A minibinder and its mutants against a Bacteroidota DUF6194 protein

The starting design is a 63-residue, three-helix minibinder that lies against a DUF6194 domain-containing protein from Bacteroidota, mainly through its second and third helices. The structures and binding effects described here are all computed, and would need experiments to confirm them.

Target sequence: MSIEEITAYISSSFEDVNVTEANNDLFFFYREEKMMPFATIVTSDNDFDNASQLNRKGFFRLNIGIDKTNFITEFNDIELKKGIGAYLNSGLDFSVENVLMPHPVYCAMYWVCIVNPHKENMLKLKPHLDVAYSIAVKRQNKA

Starting binder: MTAEEEVEIVKKKVATLSTSEEKKQYLFSLAEKLFEELEDDTPSSPVFILIMIIFFQLDFKYK

Predicted complex (target, then binder):
Amino acid sequence: MSIEEITAYISSSFEDVNVTEANNDLFFFYREEKMMPFATIVTSDNDFDNASQLNRKGFFRLNIGIDKTNFITEFNDIELKKGIGAYLNSGLDFSVENVLMPHPVYCAMYWVCIVNPHKENMLKLKPHLDVAYSIAVKRQNKA
Amino acid sequence: MTAEEEVEIVKKKVATLSTSEEKKQYLFSLAEKLFEELEDDTPSSPVFILIMIIFFQLDFKYK
Repeated sequence: MSIEEITAYISSSFEDVNVTEANNDLFFFYREEKMMPFATIVTSDNDFDNASQLNRKGFFRLNIGIDKTNFITEFNDIELKKGIGAYLNSGLDFSVENVLMPHPVYCAMYWVCIVNPHKENMLKLKPHLDVAYSIAVKRQNKA
Repeated sequence: MTAEEEVEIVKKKVATLSTSEEKKQYLFSLAEKLFEELEDDTPSSPVFILIMIIFFQLDFKYK
């Protein structure tokens, strides 16, 4: 799927989604939230996040912020690791397309990711987007 | 203590640094330190929220 198709999918699936662009990356916010996105699309590597090799033409990564329970359920066949970037030395290939993985850096905060997702995988990603969206709604309602 | 209150303290510290590179290194090191001290790893935890806000400032502002 293209970045535009994924953006349309997320914006149509959830109410009150605001999309912000910075440095060709997309940040999906609930309502007036400005600091804590529930999902992002990243289009290039940076100093702290470079395991997915996103500097290849047409490459991007969809990132989704879920919770501990859903993270453990998704990755129940992988030994749970703690720490920022804890899975970087696990033998996982973070550059592979269309495979749902722990986020290379933010896995410690229960973020998951997928490089260049295919259309059929968006249905499998929807439950994770639901969790991420619900967290953002709950935080806004406490404010 | 709220995440918003701690964000203001961090913003004041960042404002004392001279270069974008110094600001990036400070923010990343702070996030790592806060994670090592994190006890409540739920999305509602103020320290958890602060860590994520710092990481997204790195991505959103200092990429």

Helix 3 runs through the middle of the interface. Its Phe48, Met52, Phe55 and Phe56 cover a largely hydrophobic target surface that includes Met36, Ile84, Tyr106, Met109 and Trp111, while its Asp59 and Phe60 reach the target's strands around Phe27. Helix 2 lies alongside, against the target loops carrying Ile84 and the target's own Phe48. Two binder loop residues add salt bridges, Asp41 with target Lys68 and Lys63 with target Asp25. This design is the first reference. Each mutant is made from the current reference, compared with it, and replaces it only if predicted to be better.

With p.Met52Val/p.Phe60Val/p.Lys63Asn in place, predicted binding falls. In the reference, binder Met52 nestles among target Met36, Tyr106, Met109 and Trp111, binder Phe60 covers the strands, and binder Lys63 pairs with target Asp25. All three side chains become shorter and the lysine's charge goes, but the mutant has no reliable docked position, and I cannot say which loss matters most.

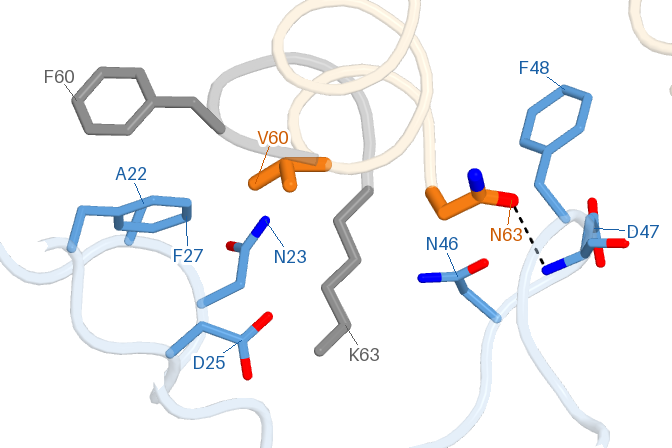
The p.Lys63Asn/p.Phe60Val substitutions near target Ala22, Asn23, Asp25 and Phe27, with old side chains in gray, new ones in orange and target residues in blue. Dashes in these pictures mark polar contacts in a single prediction; the text follows the consensus of the predictions, so the two can differ.

For p.Glu32Trp/p.Phe35Gln, computed binding to the target is lower. Both original residues lean on target Ile84, and binder Phe35 also reaches target Gly83, Ala108 and Met109. The new complex is too uncertain to read. A polar glutamine may suit this nonpolar patch poorly, or the tryptophan may crowd it.

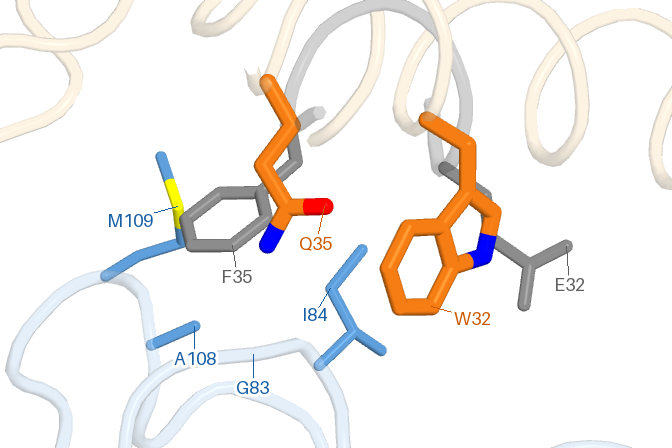
The p.Phe35Gln/p.Glu32Trp mutant laid onto the earlier design's pose, beside target Gly83, Ile84, Ala108 and Met109.

Looking at p.Phe35Gly/p.Ile51Leu, the predicted effect on binding is unfavorable. Binder Leu51 keeps the isoleucine's contact with target Met109, but binder Gly35 only grazes target Ile84 and gives up the rest of the patch. Binder Asp59 also ends up near the like charge of target Asp49. I suspect the glycine, which offers no side chain and tends to loosen a helix, though it is not tested alone.

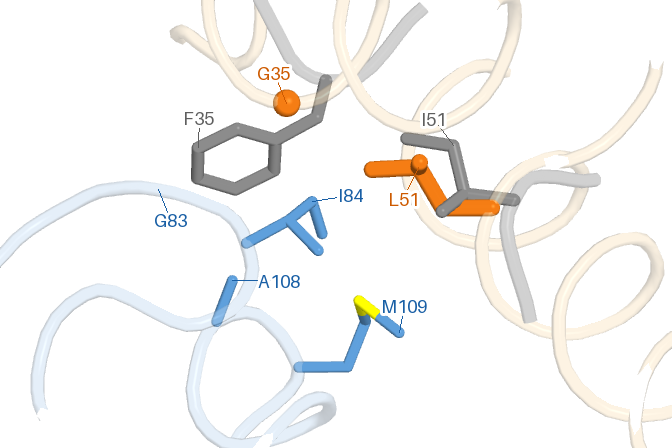
The p.Phe35Gly/p.Ile51Leu substitutions with target Gly83, Ile84, Ala108 and Met109.

The p.Phe28Val mutant is predicted to bind neither better nor worse than the reference, and is not kept. The binder's phenylalanine rests against target Phe48, whereas valine makes no lasting contact, and binder Lys24 slips off the same target ring. That packing appears to be dispensable in this design.

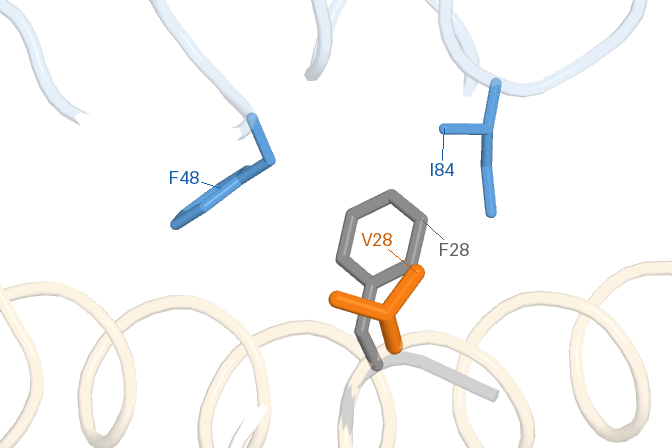
The p.Phe28Val substitution with target Phe48 and Ile84.

Checked computationally, p.Phe28Pro/p.Phe56Trp looks like a downgrade, and no dependable complex emerges. Since valine gives up the contact with target Phe48 at no evident cost, any harm from proline more likely comes from disturbing helix 2. Tryptophan may also be too large for the place binder Phe56 occupies against target Met36, Pro37 and Trp111.

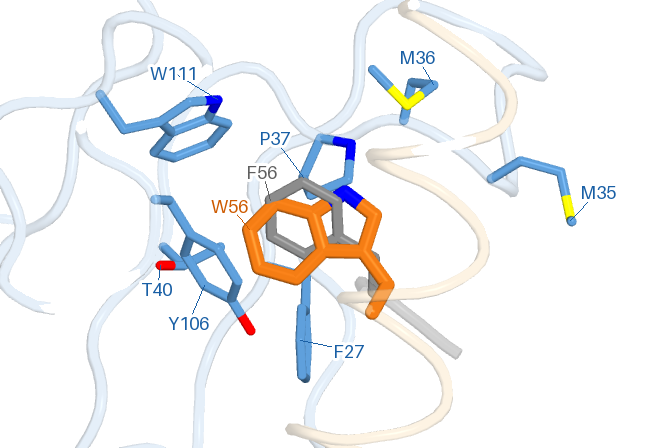
The p.Phe56Trp substitution with target Phe27, Met35, Met36, Pro37, Tyr106 and Trp111.

As long as p.Phe48Asn/p.Leu58Pro is included, the binder is expected to fall far short of the reference. Its placement on the target is unresolved. Asparagine removes the binder ring that lies on target Met109 and Tyr110. Binder Leu58 hardly meets the target, but proline lacks the backbone hydrogen a helix needs and could distort helix 3.

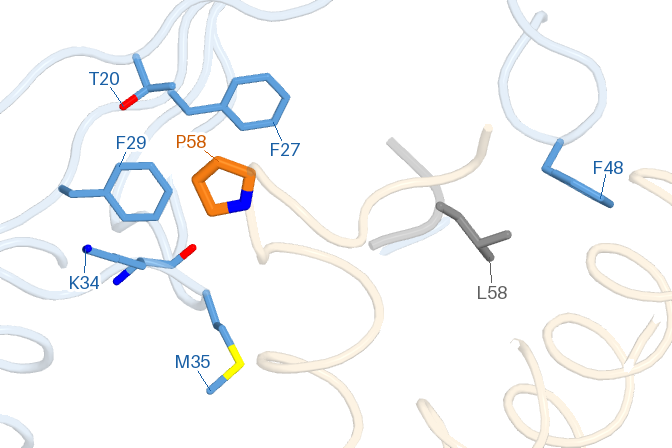
The p.Leu58Pro substitution, with the mutant laid onto the earlier design's pose and target Phe27, Phe29, Met35 and Phe48 drawn.

With p.Phe55Ile/p.Phe56Val/p.Asp59Trp in place, modelled binding falls steeply. Two central aromatic rings give way to smaller, beta-branched side chains, and a bulky indole replaces the aspartate that hydrogen-bonds to target Asn46 and Tyr106. Lost packing and lost polar contacts are both plausible causes, but there is no trustworthy structure in which to check them.

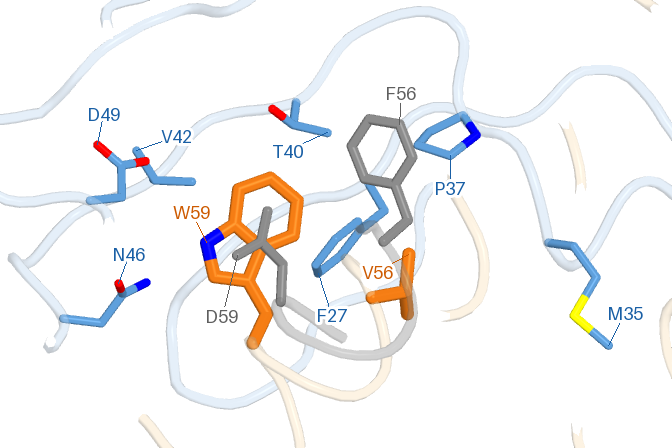
The p.Asp59Trp/p.Phe56Val substitutions with target Phe27, Met35, Pro37, Val42 and Asn46.

For p.Gln25Met/p.Met52Phe, predicted binding is much lower, and the binder finds no convincing seat. Binder Gln25 only brushes target Phe48, so my suspicion falls on position 52, where a rigid ring may not fit between target Met36, Met109 and Trp111 as flexible methionine does. The pair leaves that unproven.

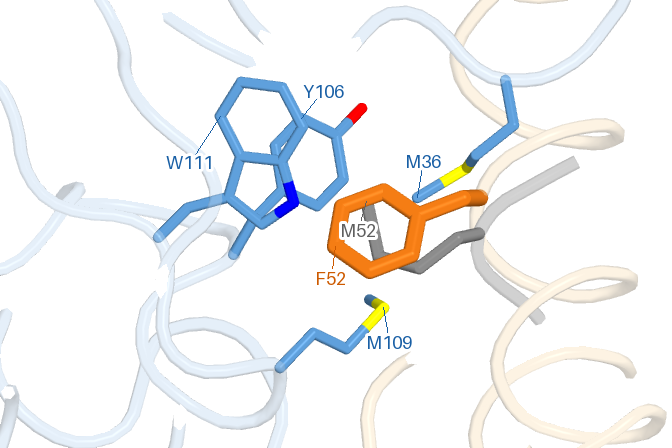
The p.Met52Phe substitution among target Met36, Tyr106, Met109 and Trp111.

Looking at p.Glu21Phe/p.Asp59Pro, the computed verdict on binding is strongly unfavorable. Removing binder Glu21 from beside target Asp47 could relieve some repulsion. Proline, however, cannot make the aspartate's hydrogen bonds to target Asn46 and Tyr106, and may disrupt the end of helix 3. With the mutant's position uncertain, both points remain inferences.

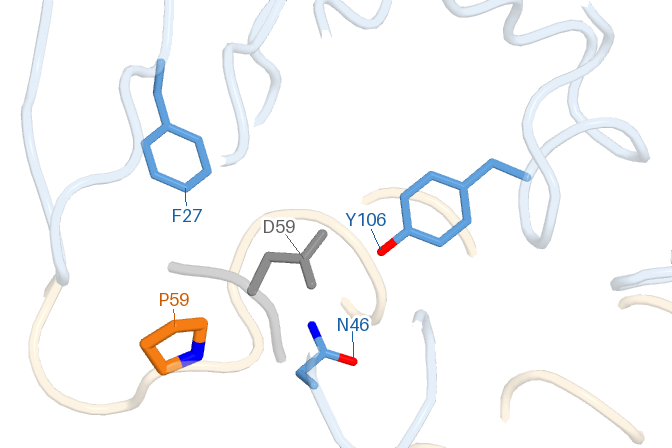
The p.Asp59Pro substitution, with the mutant laid onto the earlier design's pose near target Phe27, Asn46 and Tyr106.

The p.Phe60Leu mutant looks about as good a binder as the reference in the prediction, so the starting design stays. Leucine gives up target Thr20 and Ala22 but holds on to target Phe27, and a backbone hydrogen bond forms with target Asn23. A somewhat smaller hydrophobic side chain seems sufficient here.

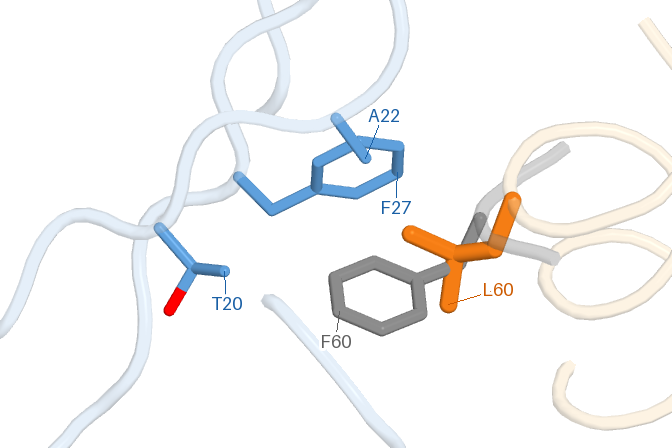
The p.Phe60Leu substitution with target Thr20, Ala22 and Phe27.

Checked computationally, p.Glu6Leu looks like a large upgrade, and it becomes the reference. Neither residue at this helix 1 position makes steady contact with the target. Elsewhere, binder Phe28, Ile49 and Phe55 gain contacts with target Ile84, Met36 and Met109 respectively, while binder Met52 and Phe56 lose target Met36, and the former also loses target Trp111. These exchanges do not clearly explain so large a gain. Leucine may stabilize the binder's own fold, but that is a guess.

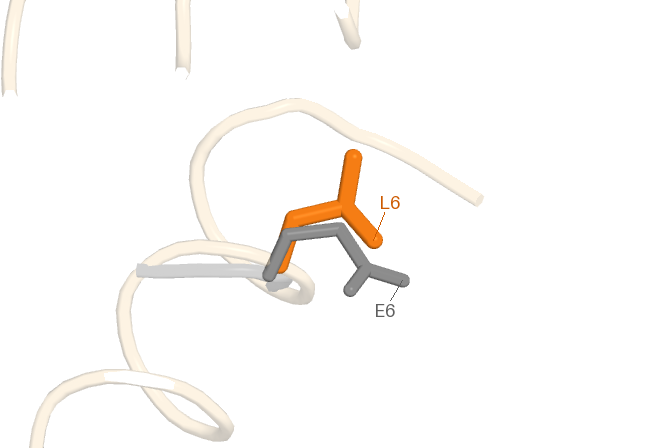
The p.Glu6Leu substitution, with no target residue close enough to be drawn.

As long as it carries p.Lys63His, the binder is predicted to underperform the new reference by a wide margin. The lysine forms a salt bridge with target Asp25 and hydrogen-bonds to both the backbone and side chain of target Ser44. Histidine retains only a contact with target Asn46. Being shorter and mostly uncharged, it probably cannot serve this polar site, and renewed packing around binder Met52 does not compensate.

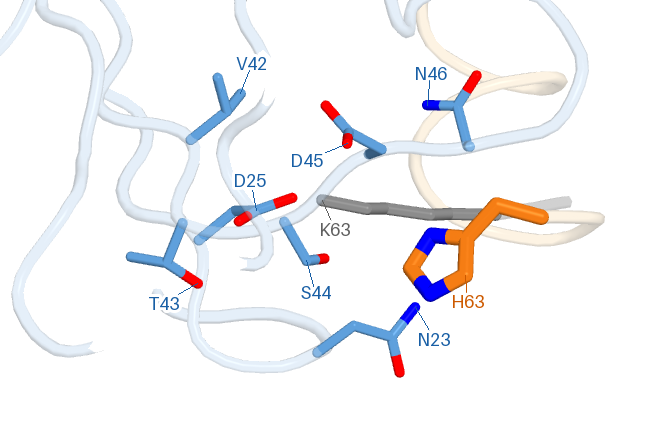
The p.Lys63His substitution with target Asn23, Asp25, Ser44, Asp45 and Asn46.

With p.Pro43Trp/p.Met52Asn in place, predicted binding rises, and both substitutions join Leu6 in the reference. Binder Pro43 only skims target Ile135 and Arg139, whereas tryptophan lies against both and reaches target Met36. Binder Asn52 keeps the methionine's contact with target Met109. The added loop packing is the more visible change, but the gain belongs to the pair.

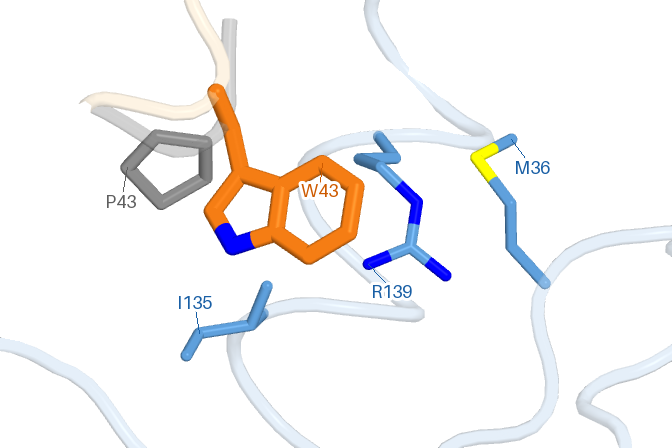
The p.Pro43Trp substitution with target Met36, Ile135 and Arg139.

For p.Asp59Leu, computed binding is far lower. The aspartate sits against target Phe27 and Tyr106 and hydrogen-bonds to the tyrosine, while leucine loses these contacts and meets target Phe48 instead. This single substitution suggests that the site needs a hydrogen-bonding partner despite its aromatic surroundings, which also fits the mutants carrying tryptophan or proline here.

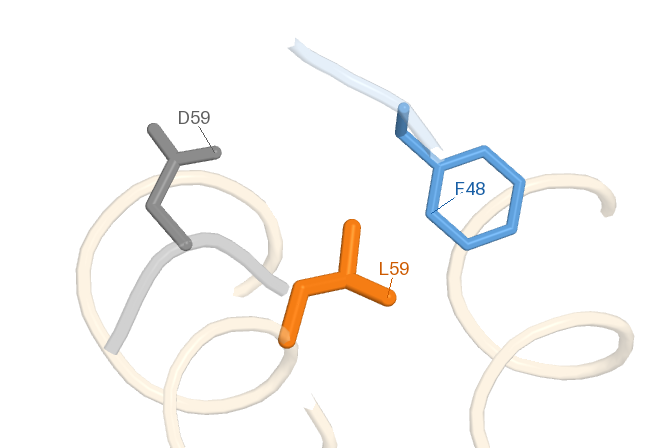
The p.Asp59Leu substitution beside target Phe48, with the old binder laid onto the new pose.

Looking at p.Phe60Asp, the predicted effect on binding is severely unfavorable, and the complex can no longer be placed with confidence. The binder's ring covers target Thr20, Ala22 and Phe27. Given that leucine is tolerated in the starting design, the likely trouble is a short, charged side chain facing a mostly nonpolar surface.

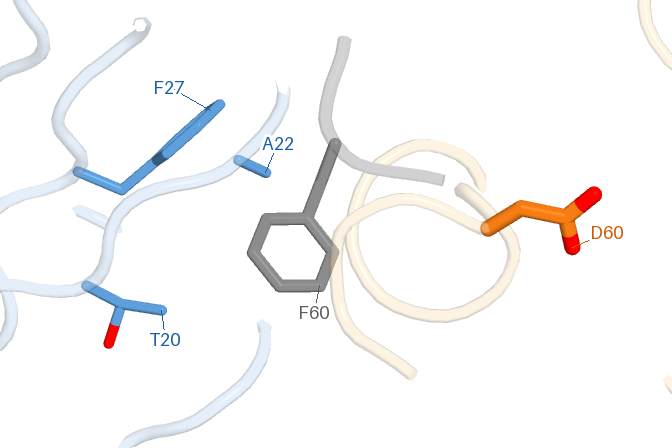
The p.Phe60Asp mutant laid onto the earlier design's pose, with target Thr20, Ala22 and Phe27.

The p.Lys24Val/p.Asp41Glu/p.Ser44Asp mutant is modelled as a worse binder than the reference. Binder Glu41 preserves the aspartate's interactions with target Lys68 and Tyr110, and binder position 44 has no stable partner before or after. Binder Val24 touches target Phe48 but gives up the lysine's salt bridge with target Asp47. That is the clearest loss, although binder Trp43 also changes partners and the causes cannot be separated.

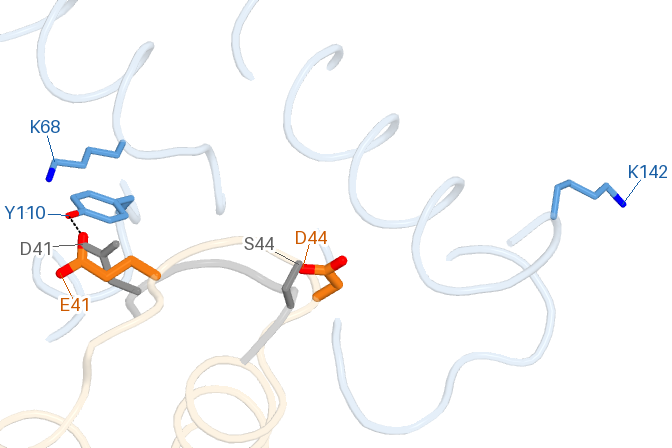
The p.Asp41Glu/p.Ser44Asp substitutions with target Lys68, Tyr110 and Lys142.

Checked computationally, p.Phe35Val/p.Trp43Pro/p.Ile53Trp looks like an upgrade, and it takes over as the reference. Binder Val35 no longer reaches target Met109 but, unlike glycine, still covers target Gly83, Ile84 and Ala108. The restored binder Pro43 keeps only target Ile135, and binder Trp53 rests on target Met35, where isoleucine also meets target Met36. The substituted residues thus lose partners, while binder Val7, Phe48 and Ile49 gain target Met35, Tyr110 and Arg139 respectively. The benefit may lie in how the whole binder settles, and tryptophan at position 43 is evidently not essential.

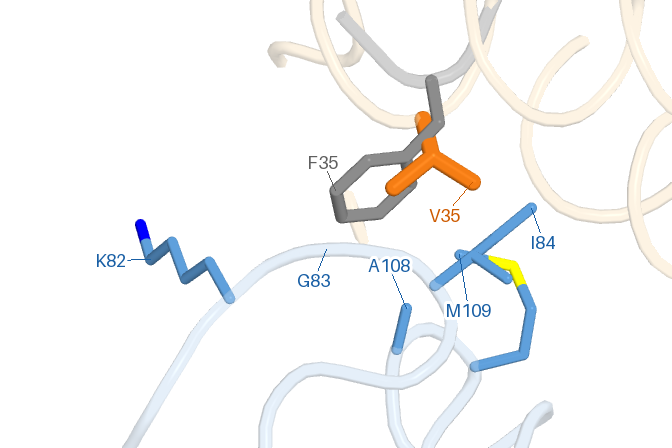
The p.Phe35Val substitution with target Lys82, Gly83, Ile84, Ala108 and Met109.

With p.Phe48Tyr/p.Asn52Leu included, the binder is expected to underperform the reference. Binder Tyr48 gains a hydrogen bond to the backbone of target Met109 but leaves target Tyr110. Binder Leu52 touches target Met36 and Met109 as asparagine does, but replaces the hydrogen bond that asparagine now makes to target Trp111 with simple packing. Either exchange could account for the decline, and neither is kept.

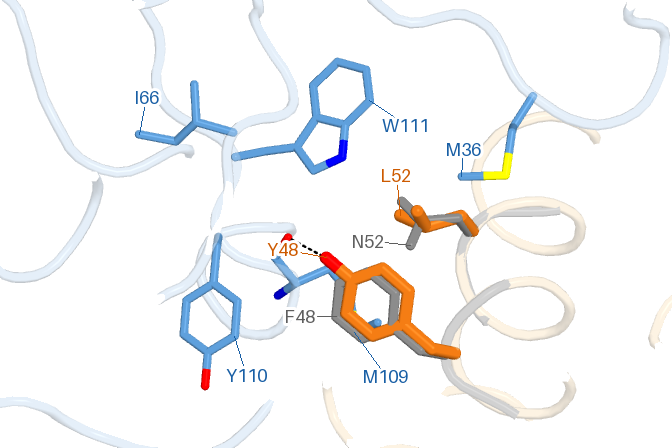
The p.Asn52Leu/p.Phe48Tyr substitutions with target Met36, Ile66, Met109, Tyr110 and Trp111.

The best design overall is the starting binder with p.Glu6Leu/p.Phe35Val/p.Met52Asn/p.Ile53Trp, position 43 having returned to proline. It is predicted to bind far better than the start, with a confidently modelled interface.

Final binder: MTAEELVEIVKKKVATLSTSEEKKQYLFSLAEKLVEELEDDTPSSPVFILINWIFFQLDFKYK

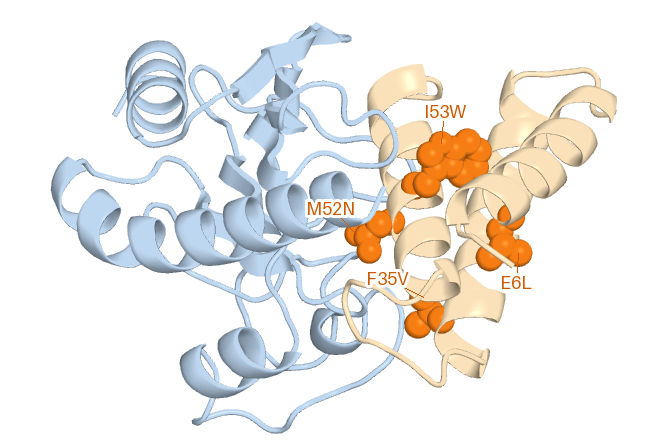
The whole final complex, with the target in pale blue, the binder in pale orange and the side chains that differ from the start as orange spheres.

The predictions favor a binder that lays an intact, largely hydrophobic helix 3 across this target. Binder Phe48, Ile51 and Phe55 gather around target Met109, binder Trp53 meets target Met35, and binder Phe56 and Phe60 cover the region around target Phe27. On the binder, position 60 accepts phenylalanine or leucine, and position 35 seems to need a nonpolar side chain, with valine enough. Asparagine suits position 52, within hydrogen-bonding reach of target Trp111, although the evidence for positions 35, 52 and 53 comes only from combined substitutions. Leucine at binder position 6 is strongly favored on its own, despite making no steady target contact.

The predictions also favor specific polar anchors, most clearly binder Asp59 against target Tyr106 and binder Lys63 against target Asp25 and Ser44. With less direct evidence, they support keeping binder Lys24 opposite target Asp47 and an acidic binder residue 41 opposite target Lys68. The binder changes to avoid are a negative charge at 60, a hydrophobic replacement at 59 and loss of the lysine at 63, and probably also prolines within the contact helices, a rigid ring at 52, and small side chains in place of the central phenylalanines.